# Side-Chain Substitutions in a Nanobody Against an ArsC Family Regulator

The target is a bacterial ArsC family transcriptional regulator.

Target sequence: MKLYQYPKCSTCRNAVKFLRAHTVEFQSIDITLQPPTVDELRTMLAAYGGEIGRLFNRSGVRYRELKLKDSLPTMSEAEALALLASDGKLIKRPFLVGTTGPSLVGFKADEWQAVV

Starting nanobody, numbered sequentially rather than by an antibody scheme: QVQLVESGGGMVQPGGSLRLSCAASGFTGEVALMSWVRRAPGKGPEWVSYILRSGGLTLYADSVKGRFTISRDNAKNTLYLQMNSLKPEDTALYYCARFVESEGEIRDYWGQGTQVTVSS

Folding the sequences together gives this model.
């Protein structure tokens, strides 16, 4: 399993703690230095029913800086995926790429029971 | 064989201007997004500007807004970054990137970068 996360994010620290408490093996990747690939983003998008907004860090400084609330609805799926892959600060984290379990974005303990 | 070739970098004094170019060749498929990204010494990548396929929507980092202008010339297959009012903080290696949609896939392509140095 890959966990794209940001070390200064408390939600990411909670997810790491959860996975370790359940003895789950995972590779931790700094999402700002190495964002998920386009293929990983596409898989996550499919897991969320094609709702591209669910993959964006909508509360983040970068999202507000780019004024994406106004522009994101006008983007095609390809444009939005390319933007996410180019700027890891825009991606909602933690971002868990599942292998045998589901892929998940944003930590919620009840949802993350499915990967343990 | 696809290529992205950046040019237009160099040394300039604070307050000066430069125009970066990124010439593209060999690409098939539709461009979803083109971007300028910079990397200062010892720093991670910092996006600067995006230009999207749909209607030419342009996006800028706050640090360059009002000073930098991204544009494209589709006939020449070239991406530009006009940089005005340059500051020492703009010193970096500037890369162009192209995200191309083809056959249901998106692939990213990057140039080798062009150096911009702003110092007195």
């Amino acid at each position: 399993m890959k966990l794209y996360q940001y070390p200064k994010c408390s939600t990411c620290r909670n997810a790491v703690k959860f996975l370790r408490a359940h003895t789950v093996e995972f590779q931790s990747i700094d999402i700002t230095l190495q964002p998920p690939t386009v293929d990983e983003l596409r898989t996550m998008l499919a897991a969320y029913g094609g709702e591209i907004g669910r993959l964006f860090n909508r509360s983040g400084v970068r999202y507000r800086e780019l004024k994406l609330k106004d522009s994101l609805p006008t983007m095609s799926e390809a444009e939005a995926l390319a933007l996410l892959a180019s700027d890891g600060k825009l991606i909602k984290r933690p971002f868990l790429v599942g292998t045998t379990g589901p892929s998940l974005v944003g930590f919620k303990a009840d949802e993350w029971q499915a990967v343990v | 064989q696809v290529q992205l070739v950046e040019s237009g970098g160099g040394m300039v004094q604070p307050g000066g201007s430069l125009r970066l170019s990124c010439a593209a060749s060999g690409f098939t498929g539709e461009v979803a997004l083109m971007s300028w990204v910079r990397r200062a010494p010892g720093k991670g990548p910092e996006w600067v500007s995006y230009i999207l396929r749909s209607g030419g929507l342009t996006l800028y980092a706050d640090s360059v807004k009002g000073r930098f202008t991204i544009s494209r010339d589709n006939a020449k297959n070239t991406l530009y970054l006009q940089m005005n009012s340059l500051k020492p903080e703009d010193t970096a290696l500037y890369y162009c990137a192209r995200f191309v949609e083809s056959e249901g896939e998106i692939r990213d392509y990057w140039g080798q970068g062009t150096q911009v140095t702003v110092s007195s």

All structures and binding outcomes here are computer predictions, not measurements.

## Step 1: Phe99→Leu

Phe99, in the nanobody's CDR3, packs against the target's helical residues Ala82 and Ser86. The predicted consequence of Phe99→Leu for complex formation is a large loss. The variant cannot be placed reliably on the target, so its contacts are unknown. Leucine is hydrophobic, but may cover the helix less well than a flat ring.

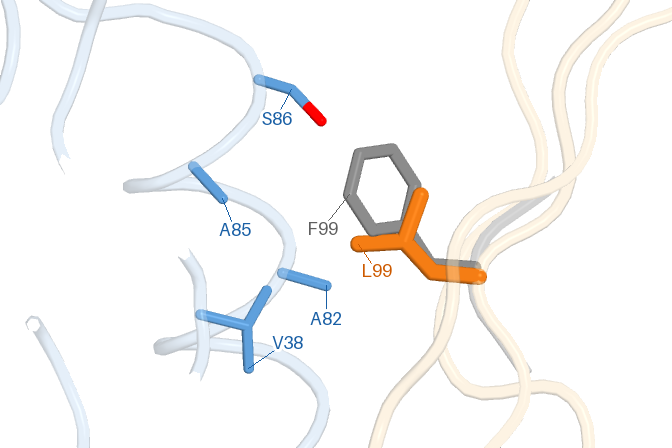
Phe99→Leu, with the old side chain gray, the new one orange, and target Val38, Ala82, Ala85 and Ser86 blue. Here and below, any dashes link polar atoms that lie close in one sampled model; the text goes by what most predictions agree on, which may be fewer bonds.

## Step 2: Phe99→Asn

The same ring over target Ala82 and Ser86 gives way to a small polar amide. The prediction is a worse binder than the start. Again no dependable pose emerges, though asparagine is plausibly a poor partner for an alanine methyl group.

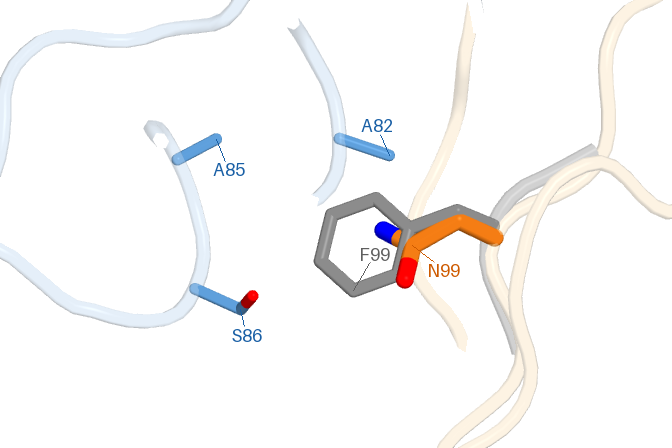
Phe99→Asn beside target Ala82, Ala85 and Ser86.

## Step 3: Phe99→Ile

Branched, nonpolar isoleucine now replaces the ring at target Ala82 and Ser86. In this mutant, predicted binding is diminished, and the start remains the running best. The binding geometry is uncertain, but the result suggests that hydrophobicity alone is insufficient here.

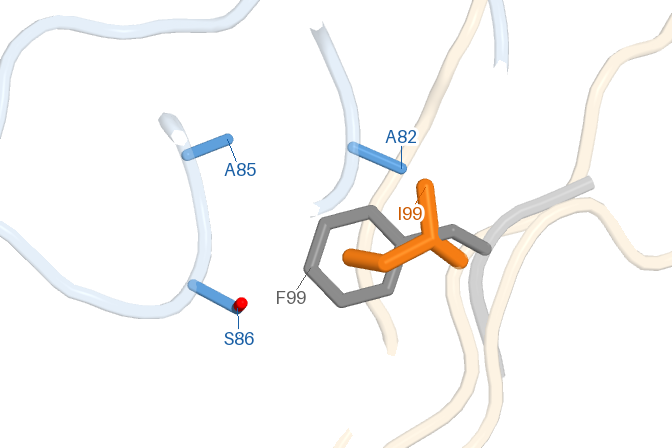
Phe99→Ile beside target Ala82, Ala85 and Ser86.

## Step 4: Arg53→Lys

Arg53 in CDR2 forms a backbone hydrogen bond with target Glu79. Substituting lysine makes little difference to predicted complex formation, so arginine stays. Lys53 keeps both the bond and the positive charge, which probably explains the tolerance.

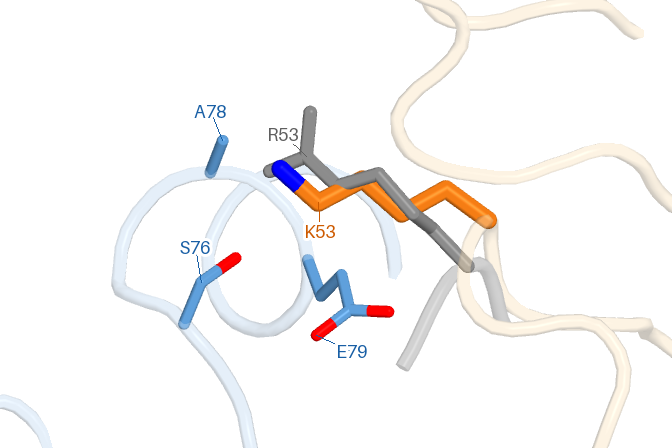
Arg53→Lys near target Ser76, Ala78 and Glu79.

## Step 5: Ala32→Leu

Ala32 in CDR1 touches only Ala78 on the target. Ala32→Leu gives a better predicted binder and becomes the running best. Leucine keeps that contact and reaches along the target helix to Glu79 and Ala82, probably burying surface that a methyl group leaves uncovered.

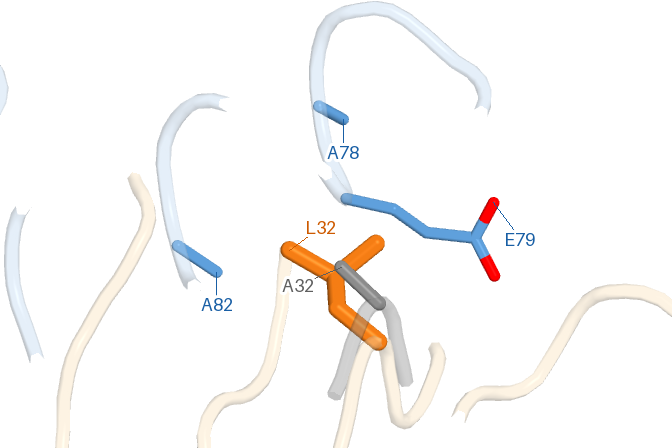
Ala32→Leu with target Ala78, Glu79 and Ala82.

## Step 6: Asp108→Arg

This substitution reverses the charge of Asp108, a CDR3 residue without lasting target contact. Predicted binding is preserved, and the change is not kept. Arg108 hydrogen-bonds to the backbone of target Ala85, and binder Tyr50 gains a bond to target Asp87. The cost of removing water from these polar groups may offset the new bonds.

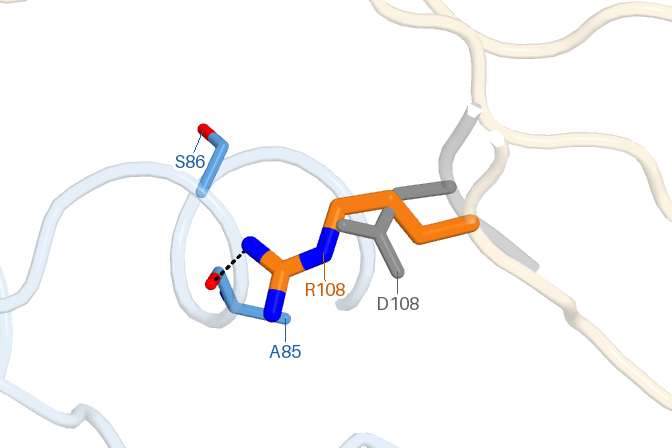
Asp108→Arg near target Ala85 and Ser86.

## Step 7: Phe99→Tyr

In the running best, Phe99 rests on target Ala82, Ala85 and Ser86. Adding tyrosine's hydroxyl has little predicted consequence for complex formation, and phenylalanine stays. Tyr99 loses target Ala85 but still covers Ala82 and Ser86, suggesting that the aromatic ring is what matters.

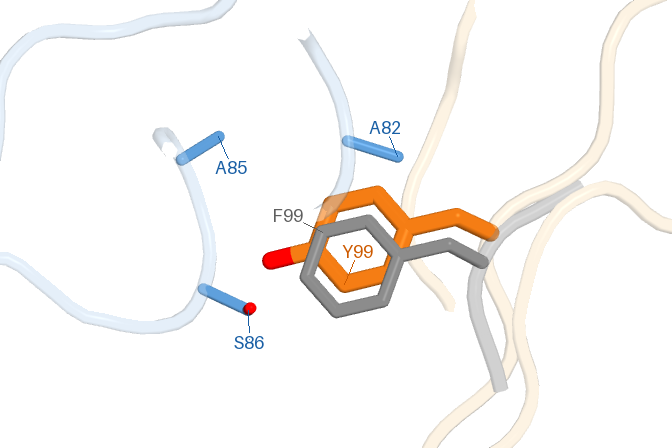
Phe99→Tyr beside target Ala82, Ala85 and Ser86.

## Step 8: Leu59→Trp

Leu59 in CDR2 only grazes target Leu66, Leu68, Ser71 and Met75. With tryptophan, the prediction is a better binder, which becomes the running best.

Trp59 packs against target Arg62 and Leu66, its broad ring probably filling space that leucine leaves open. Elsewhere, binder Tyr50 trades target Leu66 for packing and a hydrogen bond with Asp87, while contact with target Ser86 passes from binder Phe99 to Leu33.

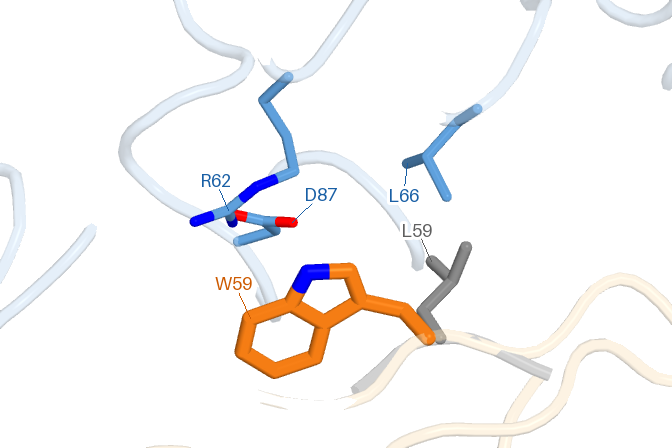
Leu59→Trp with target Arg62, Leu66 and Asp87, the old binder superimposed on the new pose.

## Step 9: Ile106→Met

Ile106 in CDR3 sits against target Val38, Arg42, Ala78 and Leu81. In the methionine mutant, predicted binding is diminished, so isoleucine stays. Met106 exchanges target Arg42 for Ala82 and keeps the other contacts. Its flexible chain may fit less snugly than the stiffer, β-branched isoleucine.

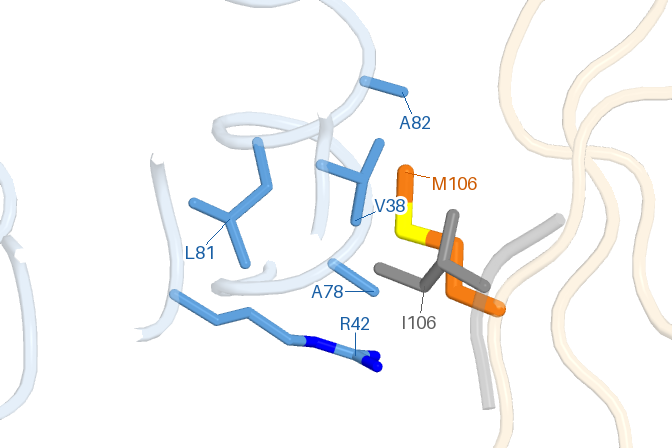
Ile106→Met among target Val38, Arg42, Ala78, Leu81 and Ala82.

## Step 10: Trp59→Ile

Isoleucine replaces the indole that lies on target Arg62 and Leu66. The consequence for modelled complex formation is a large loss, and Trp59 is retained. Ile59 reaches only target Leu66, and binder Leu32 loses target Glu79. The short, β-branched side chain seems unable to cover this patch as the ring does.

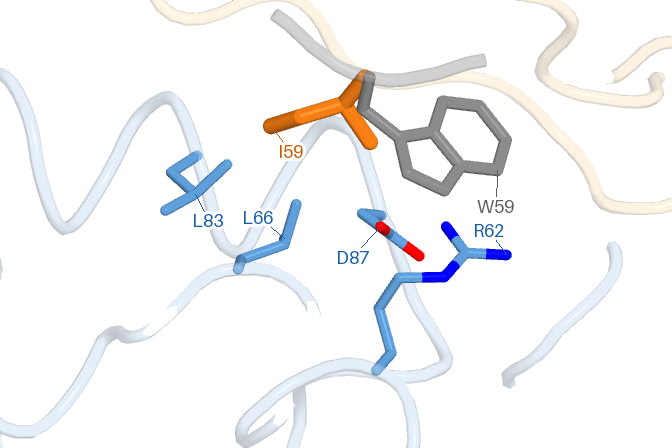
Trp59→Ile near target Arg62, Leu66, Leu83 and Asp87.

## Step 11: Arg53→Ser, Trp59→Ile and Ile106→Leu

In the running best, Arg53 forms a salt bridge with target Glu79, Trp59 lies on target Arg62 and Leu66, and Ile106 meets target Val38, Arg42, Ala78 and Leu81. Together the substitutions give a far worse predicted binder and are dropped.

Ser53 has no stable contact, while Ile59 touches both of tryptophan's partners. Leu106 adds target Ala82 and meets Arg42 through a backbone hydrogen bond instead of packing. Binder Leu32 loses target Ala82, and binder Ser54 and Gly104 lose backbone bonds to target Glu79 and Arg42, respectively. Trp59→Ile alone causes a large predicted loss, so the effects of the others are unclear.

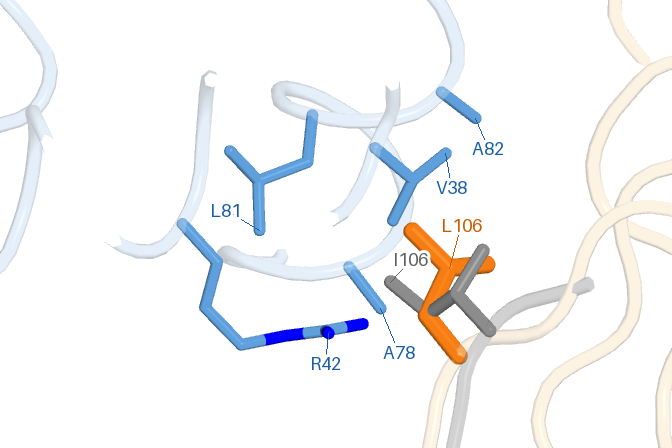
Ile106→Leu among target Val38, Arg42, Ala78, Leu81 and Ala82.

## Step 12: Leu52→Phe

Leu52 in CDR2 contacts target Met75, Glu79 and Leu83. In the phenylalanine mutant, predicted binding is greatly diminished, leaving the running best unchanged.

Phe52 keeps target Met75 and Leu83 but loses Glu79. Binder Leu33 leaves target Leu83 and Ser86, while binder Tyr50 and Phe99 pick up target Leu66 and Ser86, respectively. In these surroundings, the larger ring may disturb its neighbours' packing.

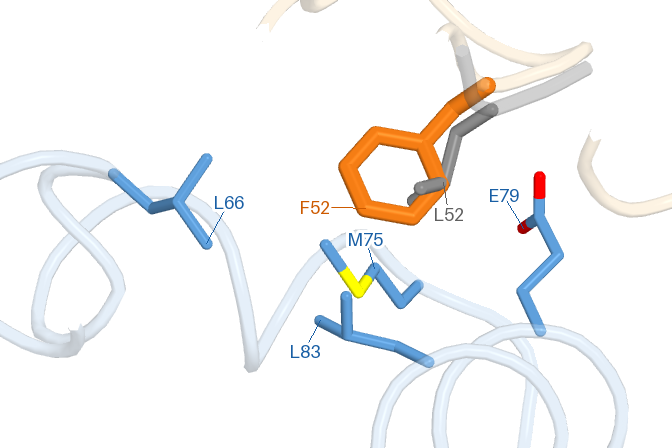
Leu52→Phe with target Leu66, Met75, Glu79 and Leu83.

## Step 13: Glu30→Thr

Glu30 in CDR1 has no persistent contact with the target. Threonine makes essentially no difference to predicted complex formation and is not adopted. It also finds no partner, so the position probably lies outside the interface.

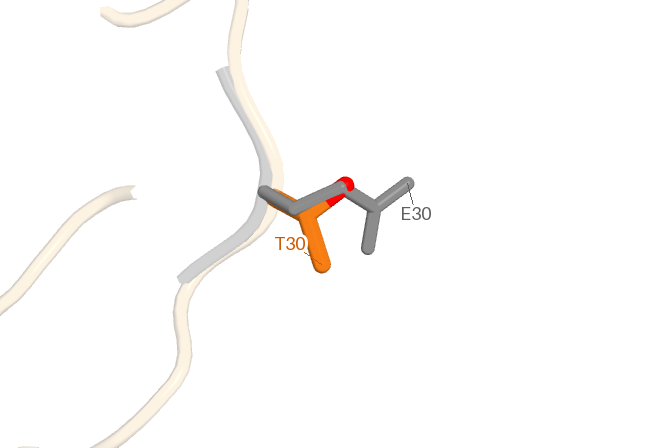
Glu30→Thr, with no target residue near enough to draw.

## Step 14: Leu52→Phe, Trp59→Leu and Asp108→Arg

Leu52 touches target Met75, Glu79 and Leu83, Trp59 covers target Arg62 and Leu66, and Asp108 has no regular partner. The combination gives a better predicted binder and becomes the running best.

The pose shifts. Phe52 holds all of Leu52's contacts, Leu59 only brushes the target, and Arg108 hydrogen-bonds to the backbone of target Ala85. Framework Trp47 gains a backbone bond with target Arg62, and binder Tyr50 packs against target Ser86, moving its hydrogen bond there from Asp87. Binder Leu32 and Leu33 lose target Ala82 and Ser86, respectively.

Taken singly in earlier comparisons, Phe52 ranks far below leucine, Leu59 below tryptophan, and Arg108 level with aspartate. The effects therefore appear to depend on one another: perhaps a smaller residue at position 59 lets the binder settle into a pose that accommodates Phe52.

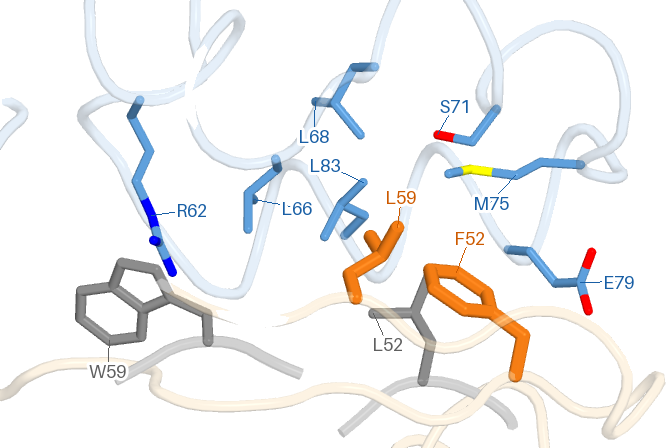
Leu52→Phe and Trp59→Leu with target Arg62, Leu66, Met75, Glu79 and Leu83.

## Step 15: Phe99→Thr

In the shifted pose, Phe99 covers target Ala82, Ala85 and Ser86. Predicted binding of the threonine mutant is greatly diminished, and the ring stays.

Thr99 reaches only target Ala82, probably being too small to span the patch. Binder Tyr50 and Arg53 lose their bonds to target Ser86 and Glu79, respectively. Binder Trp47 shifts its packing from target Ser86 to Arg62 and Leu66, and binder Arg108 bonds to the Ser86 backbone, evidently without compensating.

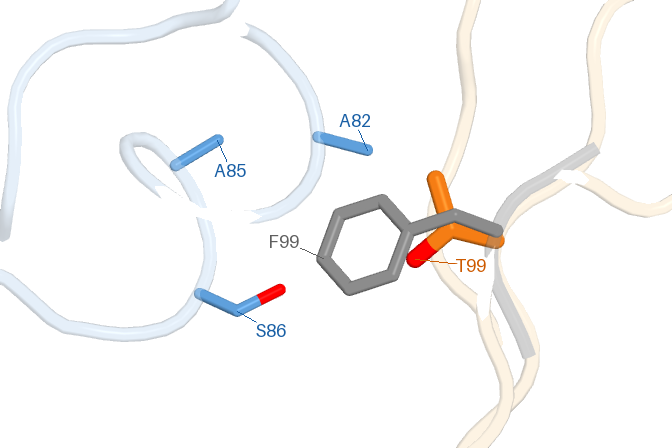
Phe99→Thr beside target Ala82, Ala85 and Ser86.

## Step 16: Phe99→Tyr

Tyrosine again replaces the ring on target Ala82, Ala85 and Ser86, now alongside binder Phe52 and Arg108. Predicted complex formation is about the same, so Phe99 remains. As in step 7, Tyr99 covers target Ala82 and Ser86, supporting the inference that either ring will serve.

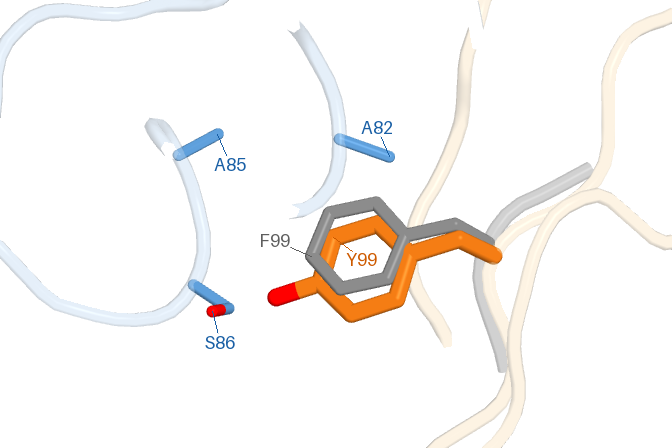
Phe99→Tyr with target Ala82, Ala85 and Ser86.

## Step 17: Arg53→Val, Leu59→Ile and Arg108→Glu

Arg53 has a backbone bond with target Glu79, Leu59 skims target Leu66, Leu68, Ser71 and Met75, and Arg108 bonds to the backbone of target Ala85. The prediction for the combined substitutions is a far worse binder, and none is kept.

Val53 scarcely reaches target Glu79, Ile59 packs against target Leu66, and Glu108, whose carboxylate cannot donate a hydrogen bond, loses contact. Binder Leu33 and Leu57 also leave target Leu83 and Met75, respectively. Isoleucine at 59 is again suspect, but the cause is not isolated.

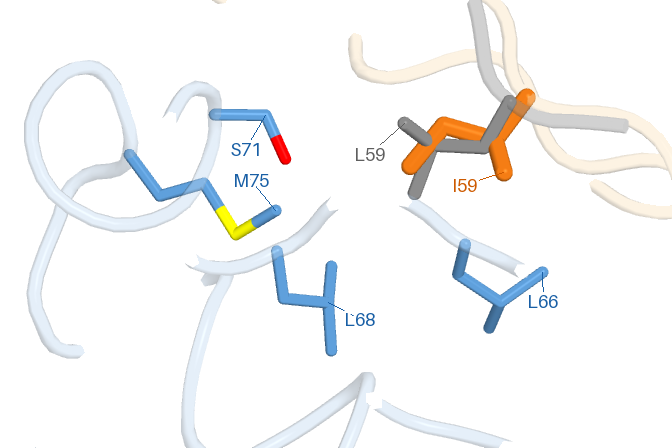
Leu59→Ile near target Leu66, Leu68, Ser71 and Met75.

## Step 18: Ile106→Leu

Ile106 now rests on target Val38 and Ala78. In the leucine mutant, predicted binding is greatly diminished, so isoleucine stays. Leu106 keeps both partners and adds target Ala82, so the contacts do not explain the loss. Together with the methionine result, it suggests a preference for isoleucine's particular shape.

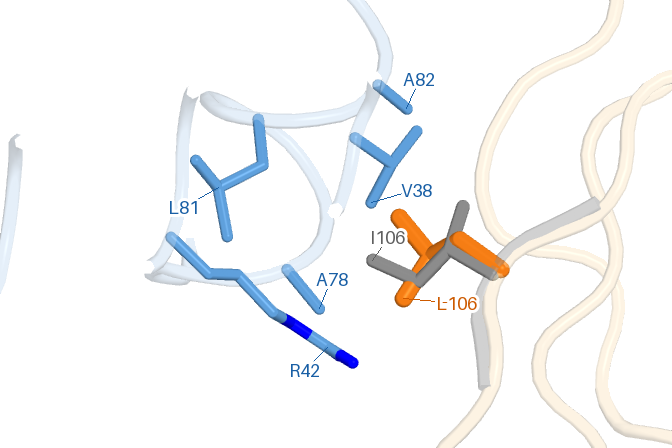
Ile106→Leu with target Val38, Arg42, Ala78, Leu81 and Ala82.

## Step 19: Phe99→Leu, Gly104→Asp and Glu105→Asp

Within CDR3, Phe99 covers target Ala82, Ala85 and Ser86, Gly104 makes a backbone bond with target Arg42, and Glu105 lies near the like-charged target Asp39. The predicted consequence of substituting all three is a large loss in complex formation, and the variant is set aside. No reliable pose is available to interpret. Phe99→Leu may be sufficient, given step 1, though replacing glycine could also strain the loop.

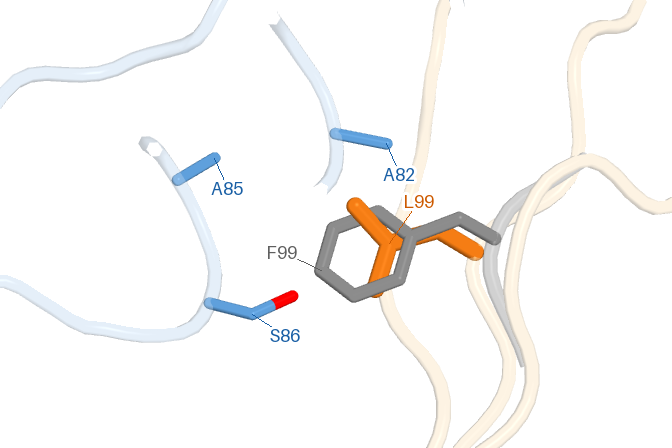
Phe99→Leu beside target Ala82, Ala85 and Ser86.

## What the target wants from a binder

The best design overall comes from step 14. It differs from the start by Ala32→Leu, Leu52→Phe and Asp108→Arg, has a confidently modelled interface, and ranks far higher in predicted binding.

Final sequence: QVQLVESGGGMVQPGGSLRLSCAASGFTGEVLLMSWVRRAPGKGPEWVSYIFRSGGLTLYADSVKGRFTISRDNAKNTLYLQMNSLKPEDTALYYCARFVESEGEIRRYWGQGTQVTVSS

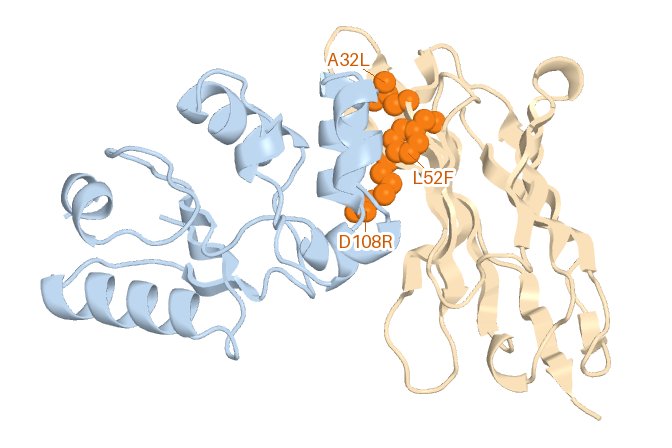
The final complex, with the target pale blue, the binder pale orange, and side chains that differ from the start as orange spheres.

The predictions favor close hydrophobic packing along the target surface from Ala78 to Ser86. On the binder, this means phenylalanine or tyrosine at 99, leucine rather than alanine at 32, and isoleucine at 106, which also reaches target Val38. Binder Leu33, Trp47, Tyr50 and Leu57 add packing, although no alternatives to them are tested.

Binder positions 52 and 59 are best considered together. With Leu52, the predictions favor Trp59, whereas Phe52 fares well only in the design that also has Leu59 and Arg108. Polar positions seem more tolerant: lysine at 53, threonine at 30 and arginine at 108 each change little alone.

The predictions disfavor non-aromatic residues at 99, leucine or methionine at 106, isoleucine at 59, and Phe52 combined with Trp59.